# Substitutions in a nanobody directed at a mycobacterial DUF732 protein

The site studied here, on the DUF732 domain-containing protein from Mycobacterium sp. 1465703.0, poses a problem of mixed chemistry. Its mostly helical surface places tyrosine rings and side-chain-free glycines among charged residues, so a binder must cover uneven nonpolar patches while leaving nearby polar groups with partners or water. All structures and binding outcomes below are computed, and none is measured.

Target sequence: MEYVYDVMVRRHYNFANPDEAVKYGYGICDNLRGNASYAQIMGDVKRDVMPNDEFAANYLVSYAVNLLCPAQIWQLRNSAAGYQPPAQ

Starting nanobody (VHH) sequence: QVQLVESGGGLVQAGGSLTLSCVASGRTNSTYIMGWFRQAPGKEREFVAAIARYSGITNYADSVKGRFTISRDDAKNTVYLQMNSLKPEETAVYYCAASNSIRIGVTPEEYNYWGQGTQVTVSS

Backbone model:
């Protein structure tokens, strides 16, 4: 599964195993279907997963939506308009 | 606010079956995860099973795999727990729980909303 390769091998997110990585990715998809915004999802991802800088969190969200729920890409993009990362 | 109301608890003989129901009401649009915990006297509340709203992905405690089945009827805002081959040690108060998180959590702290509980007693 390309998603597992990107998340576990390429990016080394701190999931305990591939099954947990897959479940989490579908959790992102479920939140989108329930109308969670990009900002809300990014906030949750940064709390749940490491590495959690803005780029790392965005890559995980992007991998999940593009590879697990591509029908939701438009919803992600629409809610990401005007997103401002939290100040350092 | 989300309210959770359990039903279906009762007395059953060992080896028997019971179905628990949990109806969610209020602002249920963000109840992405629904599940069940249980608490036996003198013990901590423990995870039993949970199901994701849209993906239908489930997580089960090892002790109940193959015997318990969680399902969800989104149109009725209801989650079900089918408990088969019940054992006396499964006597407990069973609590419905809900979360708006991405992760299907296995700890009580990961859940935002709780029901009042329903008693299940398994006689030997």

Numbering is sequential along each chain and follows no antibody scheme. In the starting model, the binder's Y32 in CDR1 rests against target N31 and G34. In CDR2, Y54 covers target D30, R33 and G34, S55 hydrogen-bonds to target D30, and I57 meets target K23 and Y26. In CDR3, I102 sits among target Y24, G27, I28 and D44, and R103 also lies against that Y24. Every substitution is made in the binder, on the best design so far.

## 1. Y32S, Y54T and R103S

Together, Y32S, Y54T and R103S greatly hurt predicted binding, and the variant cannot be placed reliably on the target. Small hydroxyl-bearing residues replace the two rings around target G34 and the long side chain against target Y24. Lost contact surface is a plausible cause, though the effects cannot be separated.

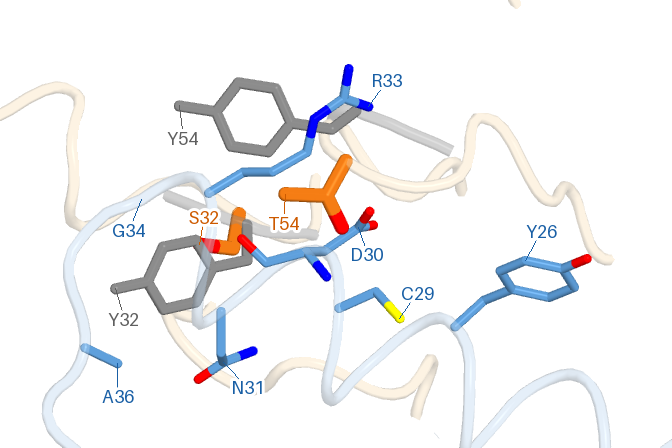
Y54T and Y32S, overlaid on the earlier pose near target D30, N31, R33 and G34, with old side chains gray, new ones orange and target residues blue. In every panel, a dashed line is a polar contact in that particular model; the discussion ignores those that don't recur across predictions.

## 2. N29S, Y54F and S55P

The N29S, Y54F and S55P variant is predicted to lose much of its affinity, and its position on the target is uncertain. Binder N29, in CDR1, only grazes target G34, and phenylalanine preserves the ring at 54. Proline has neither serine's hydroxyl nor a backbone NH, so it may disrupt the hydrogen bonds to target D30.

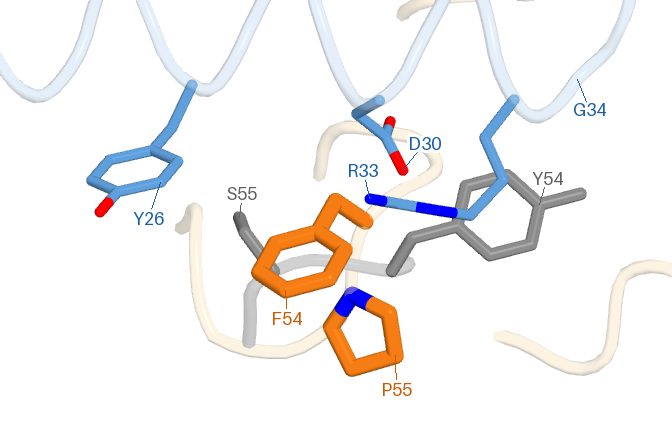
Y54F and S55P beside target Y26, D30, R33 and G34.

## 3. Y54K

With Y54K, the modelled interface binds far worse, and no dependable pose emerges. Lysine might seem a good match for target D30, but it gives up the ring that covers target R33 and G34 and brings a positive charge near that arginine. In this background, the rest of the interface apparently cannot compensate.

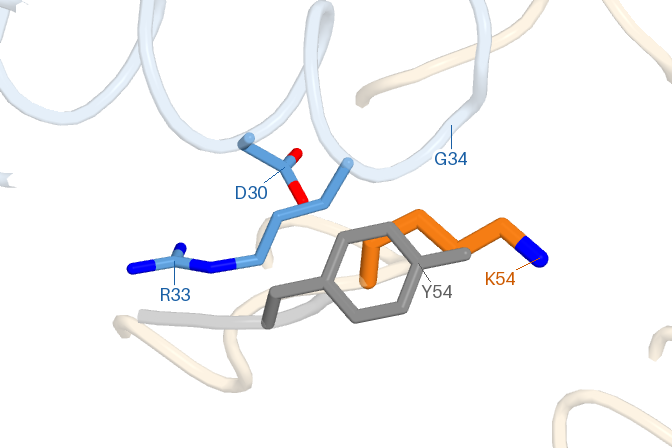
Y54K beside target D30, R33 and G34.

## 4. T58Y, S101V and I102V

Carrying T58Y, S101V and I102V, the nanobody is expected to be a much weaker binder, with no well-defined placement. Binder T58 and S101 lie at the fringe of target K23 and N31, respectively, and both grow larger, while the closely engaged I102 shrinks. Either crowding or lost packing could be responsible.

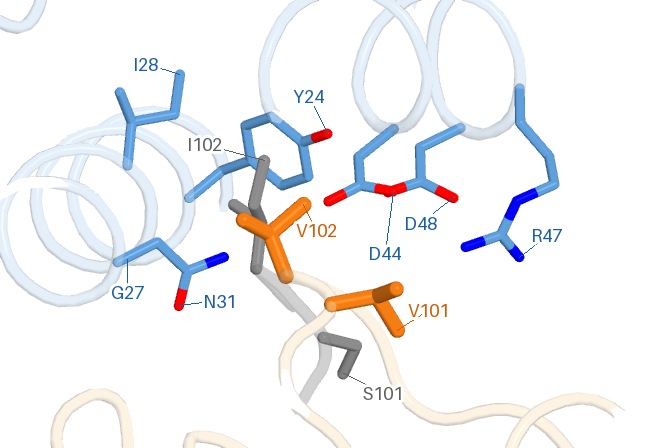
I102V and S101V near target Y24, G27, I28, N31 and D44.

## 5. S55E, I102Y and R103N

Under S55E, I102Y and R103N, predicted binding suffers severely and the pose becomes unreliable. Glutamate puts a negative charge where serine hydrogen-bonds to target D30, tyrosine may be too large for the space by target G27 and I28, and asparagine offers less reach along target Y24. The starting design remains the best so far.

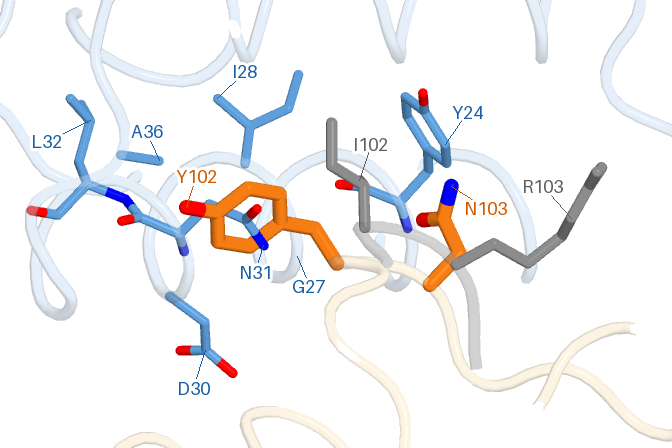
I102Y and R103N, overlaid on the earlier pose near target Y24, G27 and I28.

## 6. S101G

The S101G substitution helps predicted binding. Serine only brushes target N31, whereas glycine forms a backbone hydrogen bond to it. Removing the side chain probably lets CDR3 approach more closely or adopt a more suitable backbone shape. In this model, binder I102 also reaches target I41, and binder R103 engages target D48. S101G is carried forward.

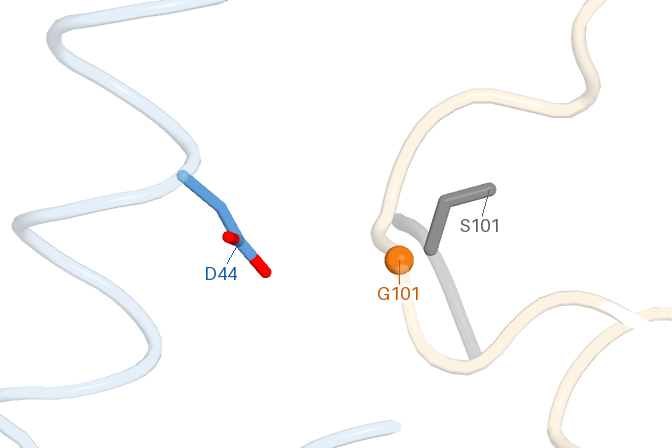
S101G, shown with target D44.

## 7. S55A

The S55A variant is predicted to lose affinity relative to the S101G design. Alanine keeps the backbone hydrogen bond to target D30 but cannot make the side-chain bond. Because only a hydroxyl is removed, the result suggests that this group is a useful partner for the aspartate. Serine stays.

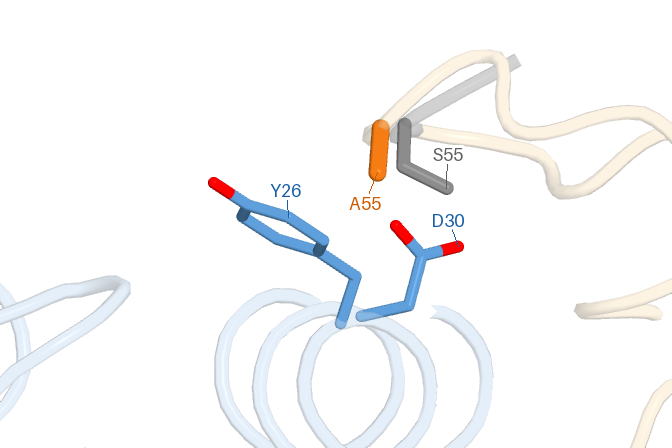
S55A beside target Y26 and D30.

## 8. I102V

With I102V alone, the computed interface binds worse. Valine still contacts target Y24, G27, I28 and D44, and adds a backbone hydrogen bond to D44, but no longer reaches target I41. Isoleucine's extra carbon probably fills this space better, and the new bond does not appear to make up the difference.

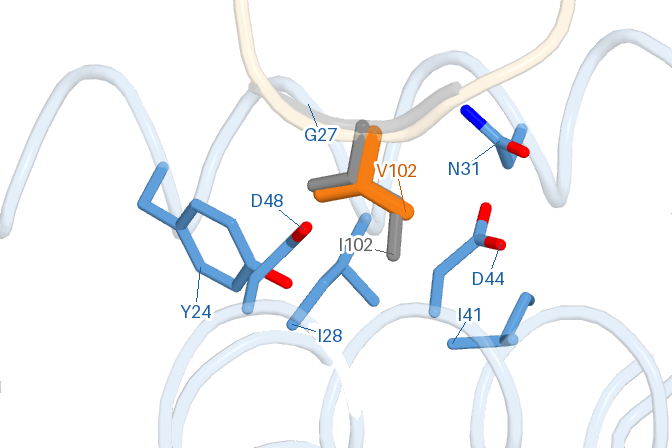
I102V among target Y24, G27, I28, I41 and D44.

## 9. Y32E, S55T and G101T

Carrying Y32E, S55T and G101T, the binder is predicted to be far weaker, and it adopts a different pose. Position 32 leaves target N31 and G34 for a salt bridge with target R77, while position 55 loses its hold on target D30. Position 101 trades its bond to target N31 for contact with target Y59, S62 and Y63. These new contacts seem a poor exchange for the original site.

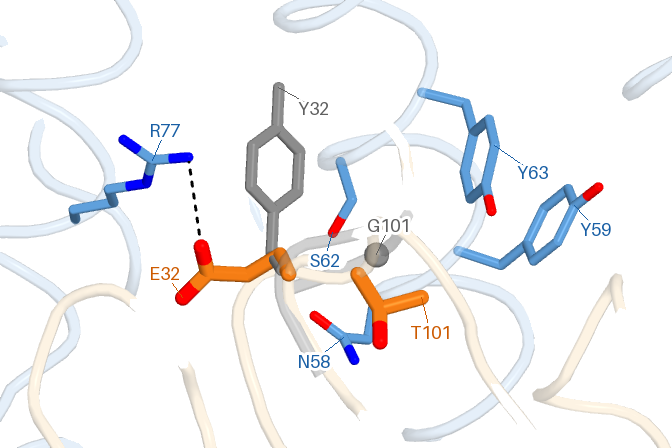
G101T and Y32E near target Y59, S62, Y63 and R77, with the old binder overlaid on the new pose.

## 10. R53L, Y54F and R103L

For R53L, Y54F and R103L, computed binding falls steeply, with no trustworthy arrangement of the complex. Binder R53 is marginally in contact with target D30, and R103 lies along target Y24 and D48, hydrogen-bonding to the latter's backbone. Removing both positive charges near these aspartates may be costly, but the loss of the hydroxyl at 54 could also contribute.

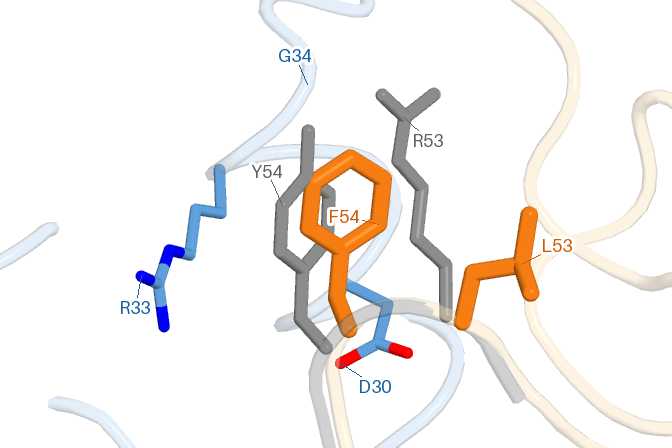
Y54F and R53L, overlaid on the earlier pose near target D30, R33 and G34.

## 11. Y32W, Y54R and I102D

The combination of Y32W, Y54R and I102D hurts predicted binding badly and leaves the pose unresolved. Tryptophan lacks the hydroxyl with which binder Y32 can bond to the backbone of target G34, and arginine at 54 would lie near target R33. Aspartate at 102 would put a charge against target I28 and close to target D44, a likely mismatch with both.

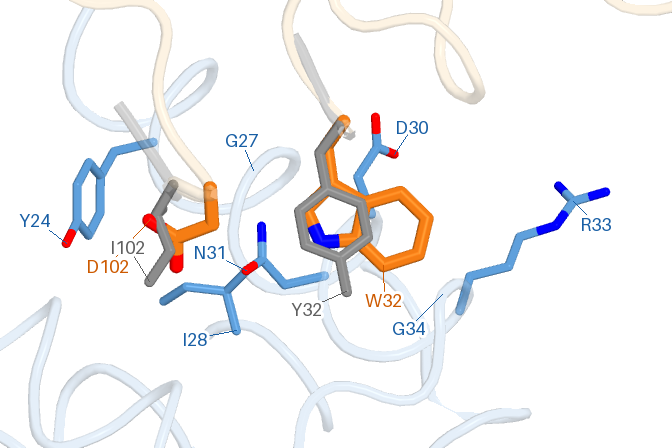
I102D and Y32W, overlaid on the earlier pose near target Y24, G27, I28, N31 and G34.

## 12. N100T

The N100T variant is expected to gain affinity over the S101G design. Both asparagine and threonine at this CDR3 position only skim target N31 and D44, so the contacts do not explain the gain. The best design so far now carries N100T and S101G.

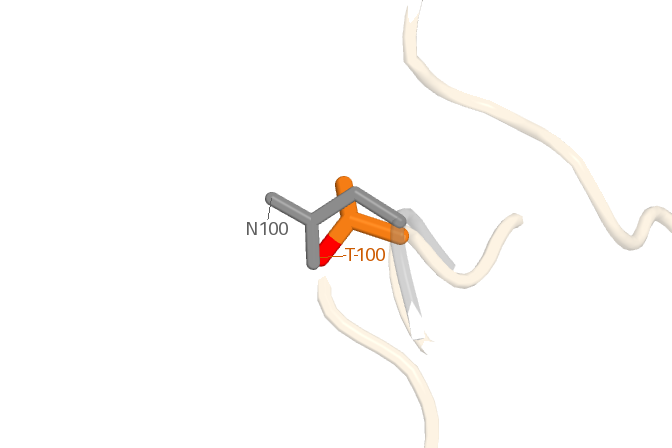
N100T, with no target residue close enough to be drawn.

## 13. Y54K, T107S and E109S

With Y54K, T107S and E109S, the modelled interface binds far worse. Lysine retains contact with target D30 but loses the backbone hydrogen bond to it and the coverage of target R33 and G34. The side-chain bond from binder S55 to target D30, absent in the N100T model, reappears. CDR3 positions 107 and 109 make no lasting target contact before or after, which points suspicion toward position 54.

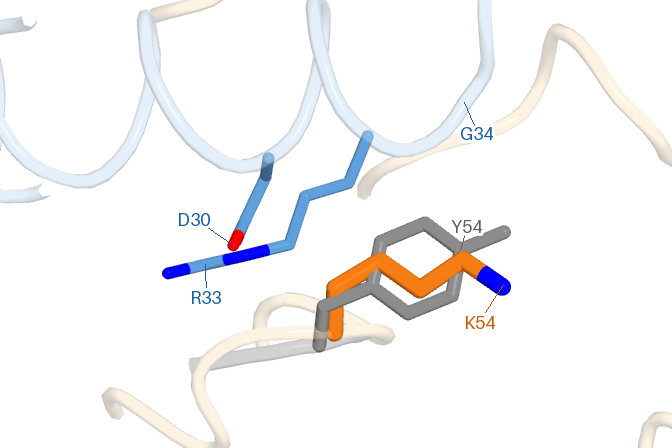
Y54K near target D30, R33 and G34.

## 14. Y32F, G101V and I102L

Carrying Y32F, G101V and I102L, the nanobody is expected to bind much more weakly and has no reliable pose. Phenylalanine keeps the ring that faces target N31 and G34, and leucine keeps isoleucine's size while shifting its branch near target I28. Valine adds bulk where glycine bonds to target N31, which may obstruct the loop, although no single substitution can be blamed.

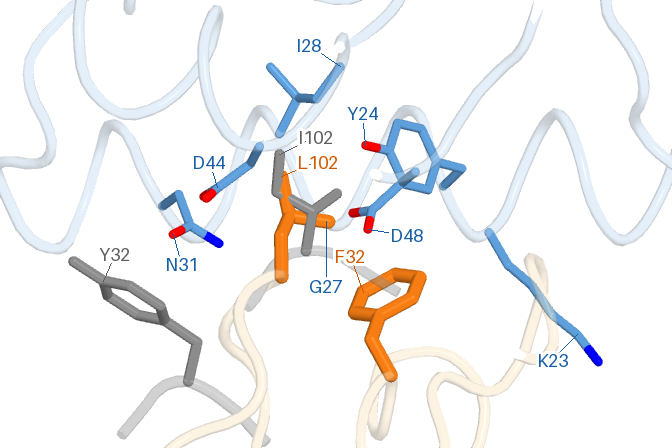
I102L and Y32F near target Y24, G27, I28 and N31.

## 15. S55R, G101V and I102K

Under S55R, G101V and I102K, predicted binding deteriorates sharply, and the binder cannot be located with confidence. Arginine and lysine could in principle pair with target D30 and D44. However, they replace a compact hydrogen-bonding residue and a nonpolar one, and valine again displaces the glycine by target N31. Poor fit probably outweighs any charge attraction.

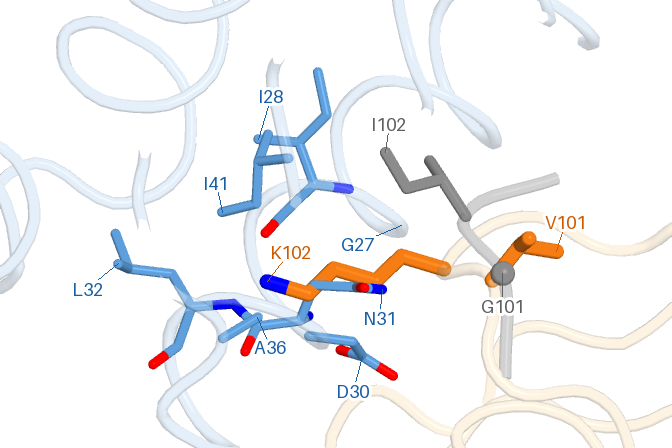
I102K and G101V, overlaid on the earlier pose near target G27, I28, N31 and I41.

## 16. Y54K

Made alone on the N100T and S101G design, Y54K greatly hurts predicted binding. Lysine touches target D30 but gives up the backbone bond to it, along with target R33 and G34. Binder S55 regains its side-chain bond to target D30, while binder G101 loses its bond to target N31, suggesting a disturbance beyond CDR2. Y54K is thus sufficient for a loss like that of variant 13.

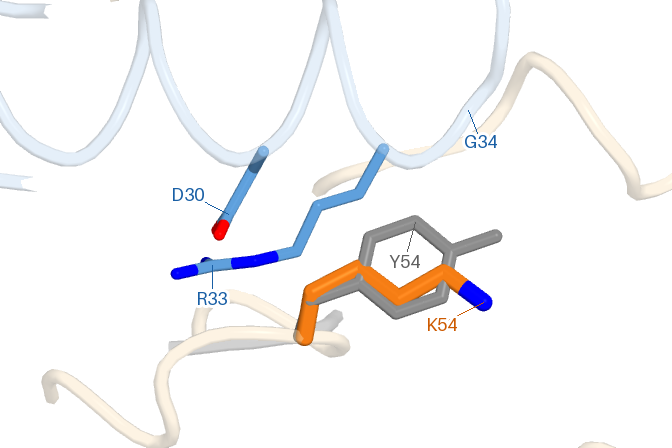
Y54K alongside target D30, R33 and G34.

## 17. T100R

The T100R variant is predicted to lose affinity. Arginine stays in faint contact with target N31 and loses threonine's light contact with target D44, forming no salt bridge. Binder S55 again recovers its side-chain bond to target D30. These small changes do not clearly explain the loss, and threonine stays.

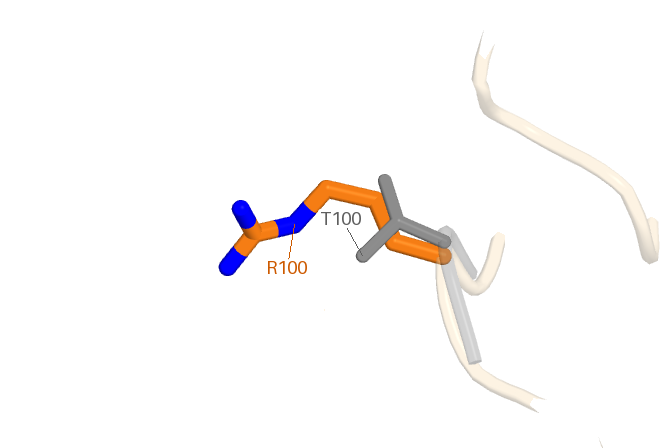
T100R, with no target residue near enough to appear.

## 18. T31I, A52L and Y54K

With T31I, A52L and Y54K, the modelled interface binds better, and all three are carried forward. In CDR2, A52 only grazes target D30, whereas leucine settles against target Y26 and G27. Lysine at 54 now keeps the backbone bond to target D30 and contacts both D30 and R33. Binder S55 regains its side-chain bond to target D30, and binder N59 gains a hydrogen bond to target K23. Binder position 31, in CDR1, has no persistent target contact with either residue.

Since Y54K alone is unfavorable, its accompanying substitutions appear to change the outcome. Leucine may seat CDR2 well enough to make the tyrosine dispensable, but no variant separates A52L from T31I.

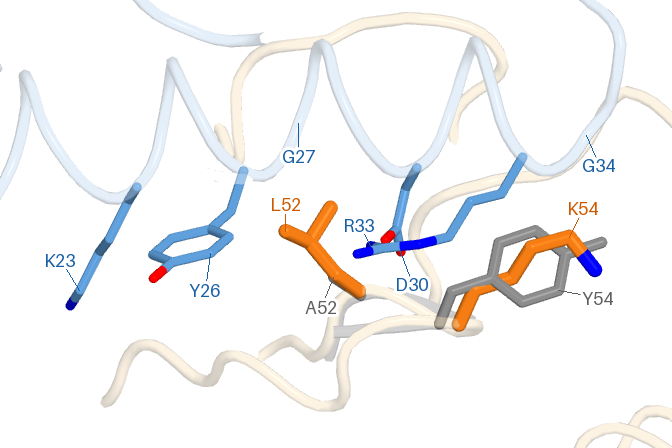
Y54K and A52L near target K23, Y26, G27, D30, R33 and G34.

## The resulting design and what the site favors

Variant 18 is the best design overall, carrying T31I, A52L, Y54K, N100T and S101G. Its interface is modelled with confidence, and its predicted binding is far better than that of the starting nanobody.

Final sequence: QVQLVESGGGLVQAGGSLTLSCVASGRTNSIYIMGWFRQAPGKEREFVAAILRKSGITNYADSVKGRFTISRDDAKNTVYLQMNSLKPEETAVYYCAASTGIRIGVTPEEYNYWGQGTQVTVSS

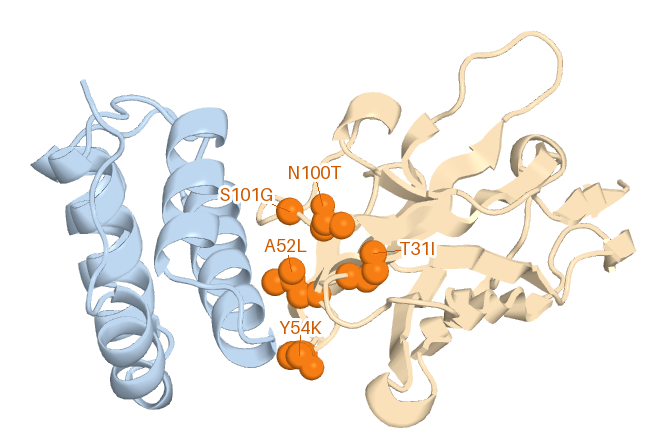
The whole final complex, with the target pale blue, the binder pale orange and the side chains that differ from the start as orange spheres.

The predictions favor nonpolar side chains over the helical face around target G27. Binder I102, preferred to valine, covers target Y24, G27, I28 and D44, while L52, introduced as part of a combination, covers target Y26 and G27. Close hydrogen bonds complement this packing. A small hydroxyl-bearing residue at binder position 55 suits target D30, and glycine at 101 allows a backbone bond to target N31. Threonine is preferred at 100, for reasons the contacts leave open.

Around this core, the final model retains binder Y32 against target N31 and G34, and binder R103 along target Y24 and D48, though neither is tested alone. Binder I57, T58 and N59 engage target K23. Position 54 depends on context, with tyrosine favored over lysine unless A52L and T31I accompany the change.

The predictions argue against shortening I102, removing the S55 hydroxyl, or adding a charge simply because an opposite one is nearby. Less directly, since the evidence comes from combinations, they also disfavor branched side chains at 101 and large or charged replacements at 55 and 102.